The target is ribosomal RNA large subunit methyltransferase H from Gammaproteobacteria.

Target sequence: MHFSLIHVSEKPSAWLQAACSHYSSRLPPEFGFSDIVLPPARRTKNSHLATLRSQEWLQICAKVPKSSALVLLDERGKSYSSAQFSQQIQRWQQAGQDICFVIAGADGVNPEHRQQVSSSISLSAMTLPHEMARLMLLEQLYRAWSIAANHPYHRV

Starting minibinder sequence: GFSPRLERLMRELRRLAEEYAAAKARGDREEMERIKARAEEVIDEIEEELGKESALARFLAIAFDLVVNVPIPPSALWALAEELMERARAQ

The two are predicted to dock like this:
């Protein structure tokens, strides 16, 4: 089983890449973790928001690993405490379920895209700046593992 | 807005991050450990004010962890923290 992340975003700055790598490199090998950043859809003079979102969604779906359940990060998704998220991660591991987390582009997704995912989750009750979402998810994954492993990091 | 206590705690954490980066540049390990210990206390108090599941509280703890472990300027991290603070004030 493995966890993966697809993030539609402009290229992250060098320091943001380093920050994200700090947490992703600390994930256990059994997560089989991989992530990719996809560029946002190119805006043209006559672009409609729904069309841009559909173009981005097609690129996301093309990169989802086979047999992975799609989990959308969405501020209106199910909110988890760190302990609850750790329990959910453990349930996916026990089931042998491959998971692909998705952070859509800054404009979000179309309503029909929400019908295509297995579930949606929220990292907080407030809207995160788009560039922070990947960093926050990577930290939450590391924290979820540390809780399950009774590692000192989670004790806060 | 935020309570005066919370505003003071957030300013102190930023100052500690800047002091940590400076101590690290000097190789002053005693000062680095002292600053880390104080920052942990400040983060605990911020979590008391905001709740442990607060996105802002969690990001501030992440920001300090990154100052300790990665060569990132504190100013870059605090620009993002300020954006989160603005969003939190709007709620």
């Amino acid at each position: 089983m493995h966890f993966s992340l697809i993030h539609v975003s402009e290229k992250p700055s060098a320091w943001l890449q380093a920050a994200c790598s700090h947490y992703s490199s600390r994930l256990p090998p059994e997560f089989g973790f991989s992530d990719i950043v996809l560029p946002p859809a190119r805006r043209t003079k006559n672009s409609h928001l729904a069309t841009l979102r559909s173009q981005e969604w097609l690129q996301i779906c093309a990169k989802v690993p086979k047999s992975s359940a799609l989990v959308l990060l969405d501020e209106r998704g199910k909110s988890y405490s760190s302990a609850q998220f750790s329990q959910q991660i453990q349930r996916w591991q026990q089931a042998g379920q491959d998971i692909c987390f998705v952070i859509a582009g800054a404009d979000g997704v179309n309503p029909e895209h929400r019908q295509q995912v297995s579930s949606s989750i929220s990292l907080s009750a407030m809207t995160l700046p788009h560039e922070m979402a990947r960093l926050m998810l990577l930290e939450q994954l590391y924290r979820a593992w540390s809780i399950a492993a009774n590692h000192p990091y989670h004790r806060v | 807005g935020f309570s005066p206590r919370l505003e003071r705690l957030m300013r102190e954490l930023r100052r500690l991050a800047e002091e940590y980066a400076a101590a690290k540049a000097r190789g002053d390990r005693e000062e680095m450990e002292r600053i880390k210990a104080r920052a942990e206390e400040v983060i605990d108090e911020i979590e008391e004010e905001l709740g442990k599941e607060s996105a802002l509280a969690r990001f501030l703890a992440i920001a300090f962890d990154l100052v300790v472990n990665v060569p990132i300027p504190p100013s870059a991290l605090w620009a993002l923290a300020e954006e989160l603070m603005e969003r939190a004030r709007a709620q």

All structures and binding effects described here are computed rather than measured, and may be mistaken.

The first trial makes the swap E83L in binder helix 4, where the glutamate rests against target P129, near the like charge of target E131. The prediction is a probably neutral change, so the starting design remains the incumbent. Leucine only grazes P129, and the lost packing may offset any relief from repulsion.

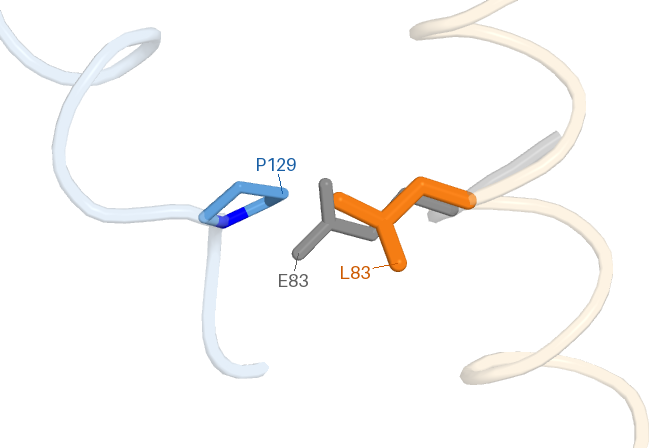
E83L beside target P129, with the old side chain gray, the new one orange and the target blue. Throughout, dashed lines are the polar contacts of just the one model drawn; the description keeps to bonds found in a majority of the models.

Trial 2, L80F, enlarges a helix 4 leucine lying against target W15, E131 and M132. With this swap, binding is expected to stay about the same, and the incumbent stands. Phenylalanine meets the same partners, suggesting that extra bulk adds little here.

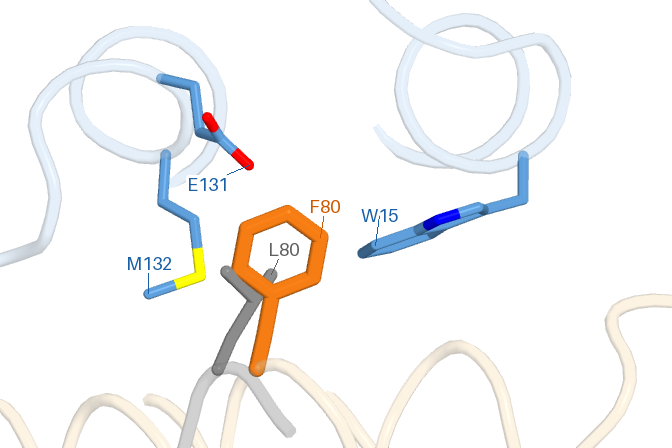
L80F with target W15, E131 and M132.

Trial 3 combines E53D, P71G and A76E. In the binder's loops, E53 touches target S81 and P71 has no stable partner, while A76 in helix 4 meets target W15. The variant is modelled as an improved binder and becomes the incumbent. D53 adds hydrogen bonds to the backbone and side chain of target S82, E76 adds a hydrogen bond to W15, and G71 stays free. These bonds may explain the gain, although no swap is tested alone.

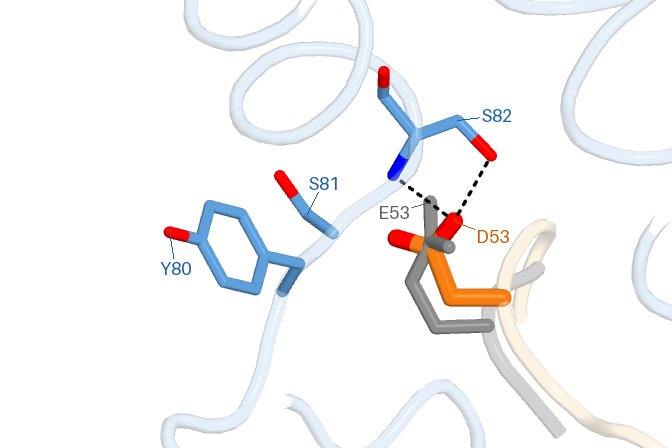
E53D with target Y80, S81 and S82.

Trial 4 introduces K36Y, D53K and D65W. Binder K36, in helix 2, touches target V156, and D53 bonds to target S82. In helix 3, D65 hydrogen-bonds to target H22 and Y23 and pairs with target R26. The set appears detrimental to predicted binding and is dropped. Y36 and W65 both meet target H154, and K53 lies against target Y80 and S81, probably a poor exchange for the aspartates' polar bonds.

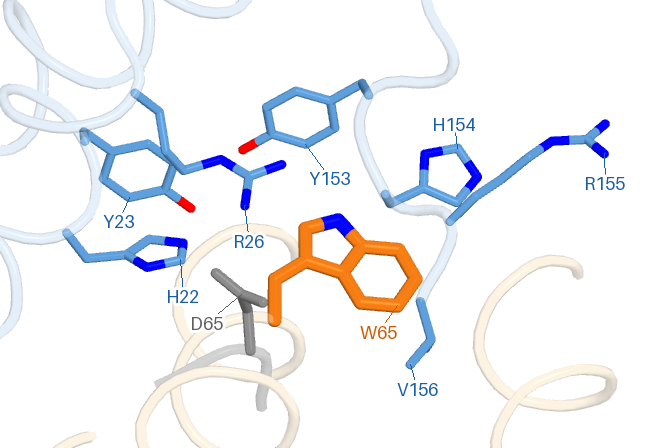
D65W with target H22, Y23, R26 and Y153 to V156.

Trial 5, L84F, alters a helix 4 leucine that contacts target P129 and M132. The computed result is probably a better binder, and it becomes the incumbent. The ring keeps those partners and also reaches target M126 and L128, apparently filling a hydrophobic patch more fully. Binder L66 gains contact with target Y23 and L135, although D53 loses its bonds to target S82.

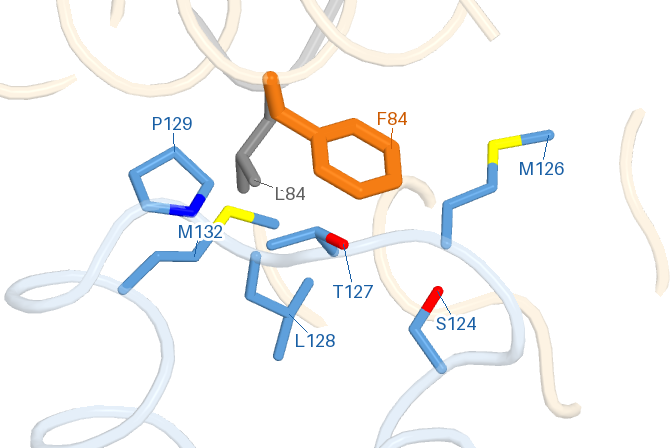
L84F with target M126, L128, P129 and M132, the old binder overlaid on the new pose.

Trial 6 joins R58M, F59L and L80E. In helix 3, R58 hydrogen-bonds to target Q140 and F59 covers target M132 and M136; L80 now touches target W15, P129, E131 and M132. If these swaps are introduced, binding is predicted to weaken greatly. M58 lacks the hydrogen bond, L59 trades M136 for W15, and E80 retains only W15. A carboxylate among nonpolar groups and near E131 is plausibly costly, but its share cannot be separated.

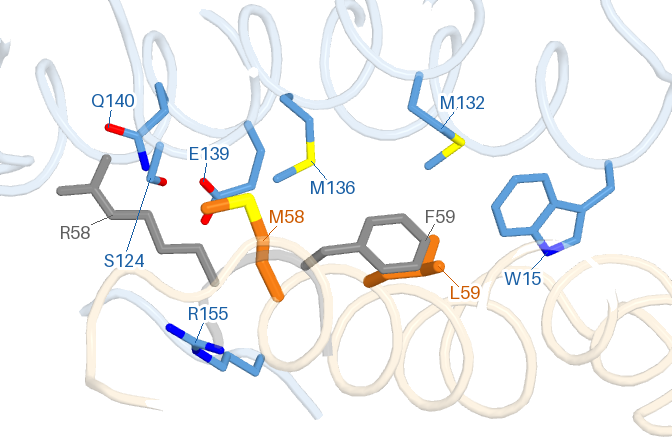
R58M and F59L with target W15, M132, M136 and Q140.

Trial 7 comprises D53S, L56N and I62T. Binder D53 now only brushes target S81, L56 has no lasting contact, and I62 in helix 3 sits among target Y23, L135, M136 and E139. The variant is modelled as a severely compromised binder. S53 touches S81 and N56 skims target T127, while T62 keeps only Y23. A smaller, polar residue may leave this largely hydrophobic site underfilled.

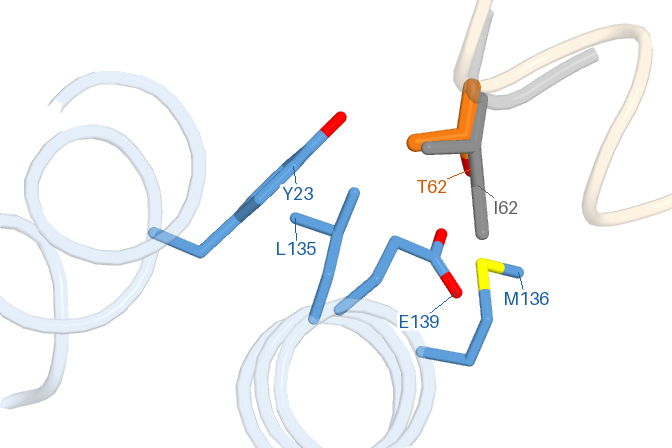
I62T with target Y23, L135, M136 and E139.

Trial 8, R58Y, replaces the arginine that lies on target M136 and bonds to Q140. The swap appears inconsequential for predicted binding and is not retained. Tyrosine spreads over more surface and hydrogen-bonds to target E139 and R143. Losses elsewhere may cancel this, since binder I62 leaves target L135 and D65 loses its bond to target H22.

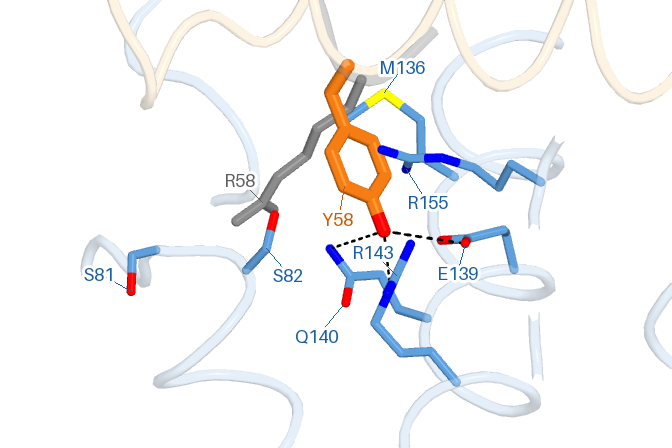
R58Y with target S82, M136, E139, Q140, R143 and R155.

Trial 9 combines R58E, L66F and L80F. Alongside the arginine at target Q140 and the leucine at target W15, it alters L66 of helix 3, which nestles among target A19, H22, Y23 and L135. The prediction is probably a far worse binder. E58 scarcely reaches Q140, F66 loses A19 and H22, and neighbouring binder D65 loses its hydrogen bonds. Because L80F alone is neutral in an earlier background, suspicion falls on the charge reversal and the larger ring at 66.

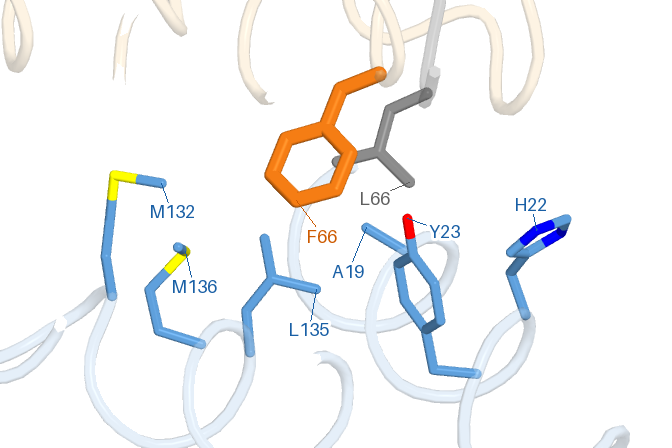
L66F with target A19, H22, Y23 and L135.

Trial 10 makes D65R, L80A and F84I, replacing the aspartate bonded to target H22 and Y23 and the helix 4 residues that share target P129 and M132. With these swaps, binding is expected to remain much the same, and the incumbent is kept. R65 bonds to the backbone of target H154, though near the like charge of target R143. A80 keeps only target W15, and I84 only target L128 and P129. The contacts do not readily explain why so much lost packing is tolerated.

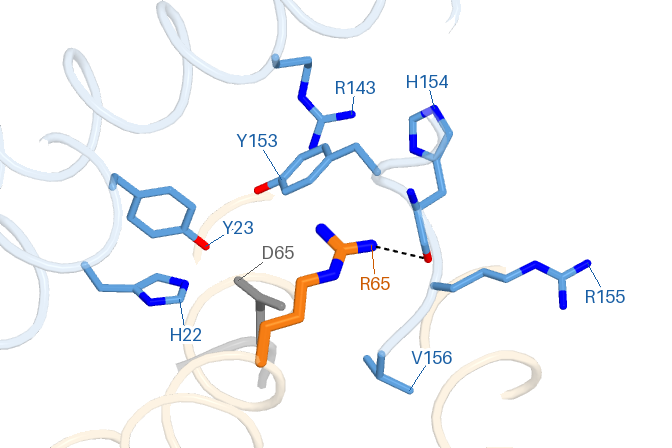
D65R with target H22, Y23, R143 and H154.

Trial 11, R58F, returns to the arginine beside target M136 and Q140. The variant is computed to be a compromised binder. Phenylalanine touches target M136, E139 and Q140 without hydrogen bonding. As tyrosine is tolerated, this partly polar site seems to prefer a side chain that can donate a hydrogen bond.

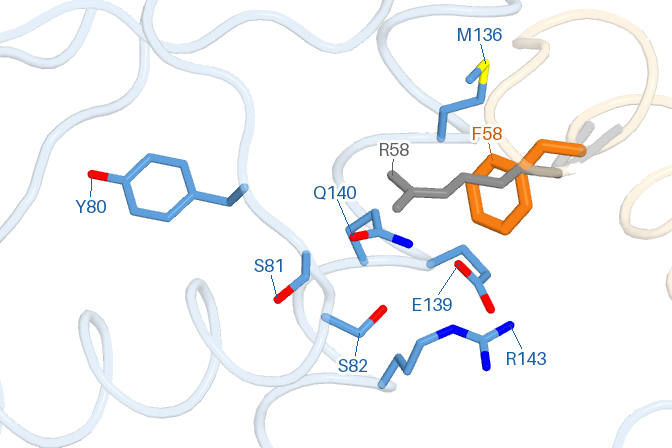
R58F with target M136, E139, Q140 and R143.

Trial 12 groups L66F, V70L and I72V. Binder L66 lies between target A19, H22, Y23 and L135, V70 of helix 3 meets target A18 and H22, and loop residue I72 touches target W15. The combination appears highly detrimental to predicted binding. F66 and V72 keep their partners, but L70 loses A18, and binder I62 loses Y23 and L135. Added bulk may prevent helix 3 from seating closely.

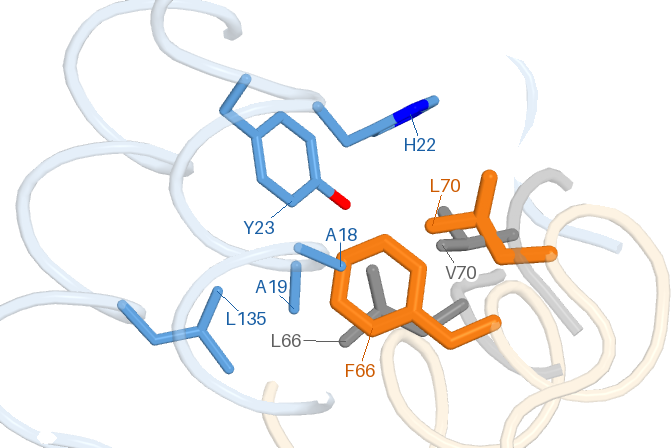
L66F and V70L with target A18, A19, H22, Y23 and L135.

Trial 13, Q91S, shortens the binder's terminal residue, which touches target M126 and hydrogen-bonds to T127. The change is predicted to be probably neutral and is not carried forward. Serine keeps only a glancing contact with M126, suggesting that this chain end contributes little.

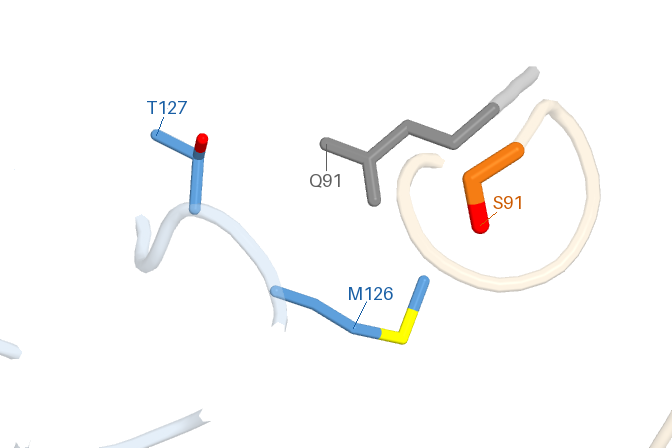
Q91S with target M126 and T127.

Trial 14 introduces V70T, L80Y and F84W, at binder positions facing target A18 and H22, target W15 and E131, and the patch around target M126 and M132, respectively. If these swaps are made, binding is expected to weaken. Y80 gains a hydrogen bond to E131, but T70 loses A18 and W84 loses both methionines. Tryptophan may fit this patch less well than phenylalanine, though its effect is not isolated.

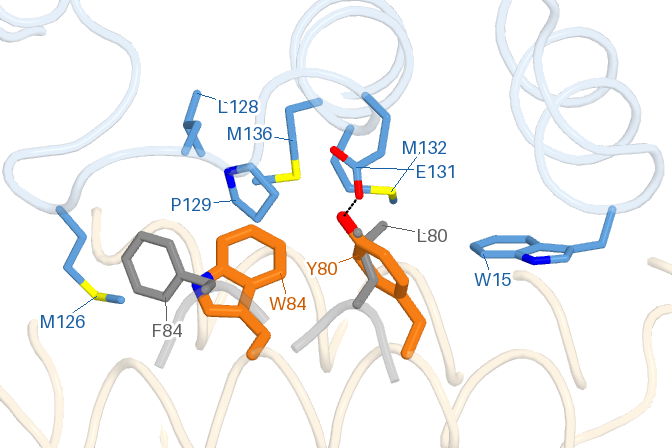
F84W and L80Y with target W15, M126, L128, P129, E131 and M132.

Trial 15, D53L, replaces the loop aspartate that lightly contacts target S81. The variant is modelled as a greatly compromised binder. No reliable bound arrangement emerges, so contacts cannot explain the loss; the loop may simply need a polar residue here.

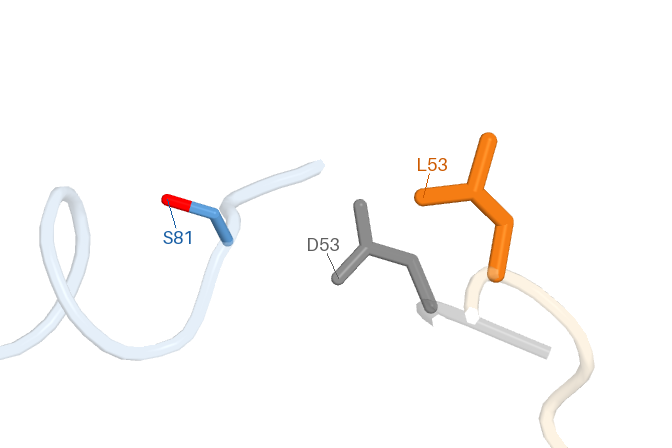
D53L with target S81.

Trial 16, V70W, enlarges the valine resting against target A18 and H22. The swap appears strongly detrimental to predicted binding. Tryptophan touches and hydrogen-bonds to H22 but gives up A18, which suggests that a compact fit matters more than the added bond.

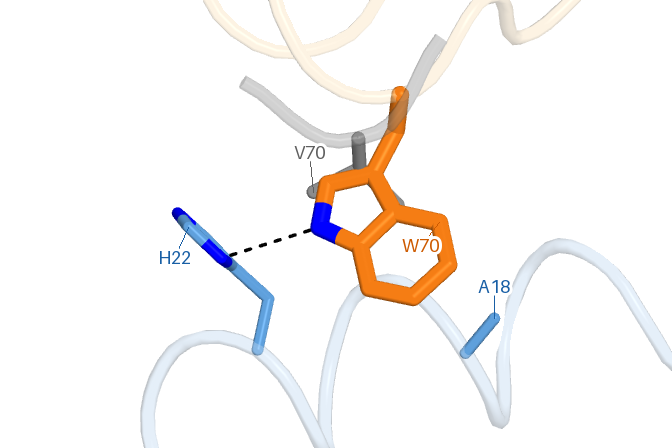
V70W with target A18 and H22.

Trial 17 combines L77F, E83A and F84M in helix 4. Binder L77 touches target W15, E83 touches target P129, and F84 spans target M126, L128, P129 and M132. The computed result is probably a much worse binder. Neither F77 nor A83 holds a stable contact, and M84 loses both target methionines, so thinner packing along the helix is a likely cause.

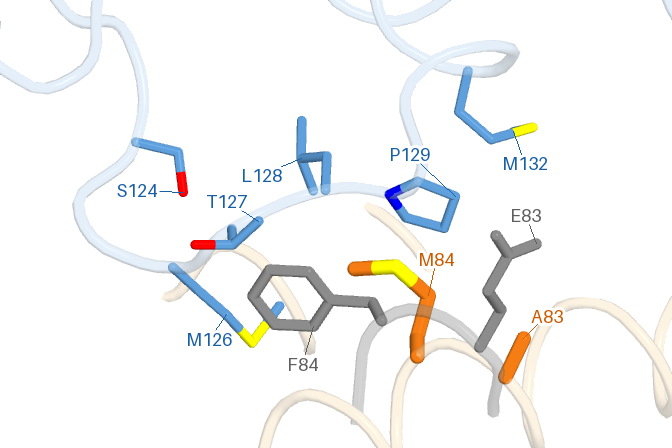
F84M and E83A with target M126, L128, P129 and M132.

The best design overall is the incumbent from trial 5, which carries E53D, P71G, A76E and L84F and is predicted to bind better than the starting design.

Final sequence: GFSPRLERLMRELRRLAEEYAAAKARGDREEMERIKARAEEVIDEIEEELGKDSALARFLAIAFDLVVNVGIPPSELWALAEEFMERARAQ

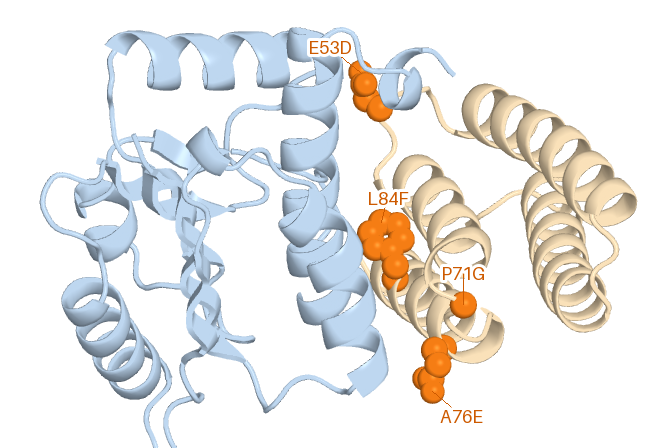
The final complex, with the target pale blue, the binder pale orange and side chains that differ from the start as orange spheres.

The predictions favor a binder whose helices 3 and 4 present a closely fitted hydrophobic face. On helix 3, F59 and I62 cover the surface around target M132, L135 and M136, while the aliphatic L66 and V70 fit against target A18, A19, H22 and Y23. On helix 4, L77 and L80 meet target W15, and phenylalanine at 84, the only swap to improve the prediction alone, spans the patch from target M126 to M132.

Around this core, the predictions favor a hydrogen-bond donor, arginine or tyrosine, at binder position 58, and D53, G71 and E76 as a group. Binder D65 bonds to target H22 and Y23 but is replaceable in at least one combination, and positions 80, 83 and 91 allow some variation. The clearest things to avoid are leucine at 53, phenylalanine at 58 and tryptophan at 70. Combined swaps also argue, less directly, against phenylalanine at 66, threonine at 62 and glutamate at 58 or 80.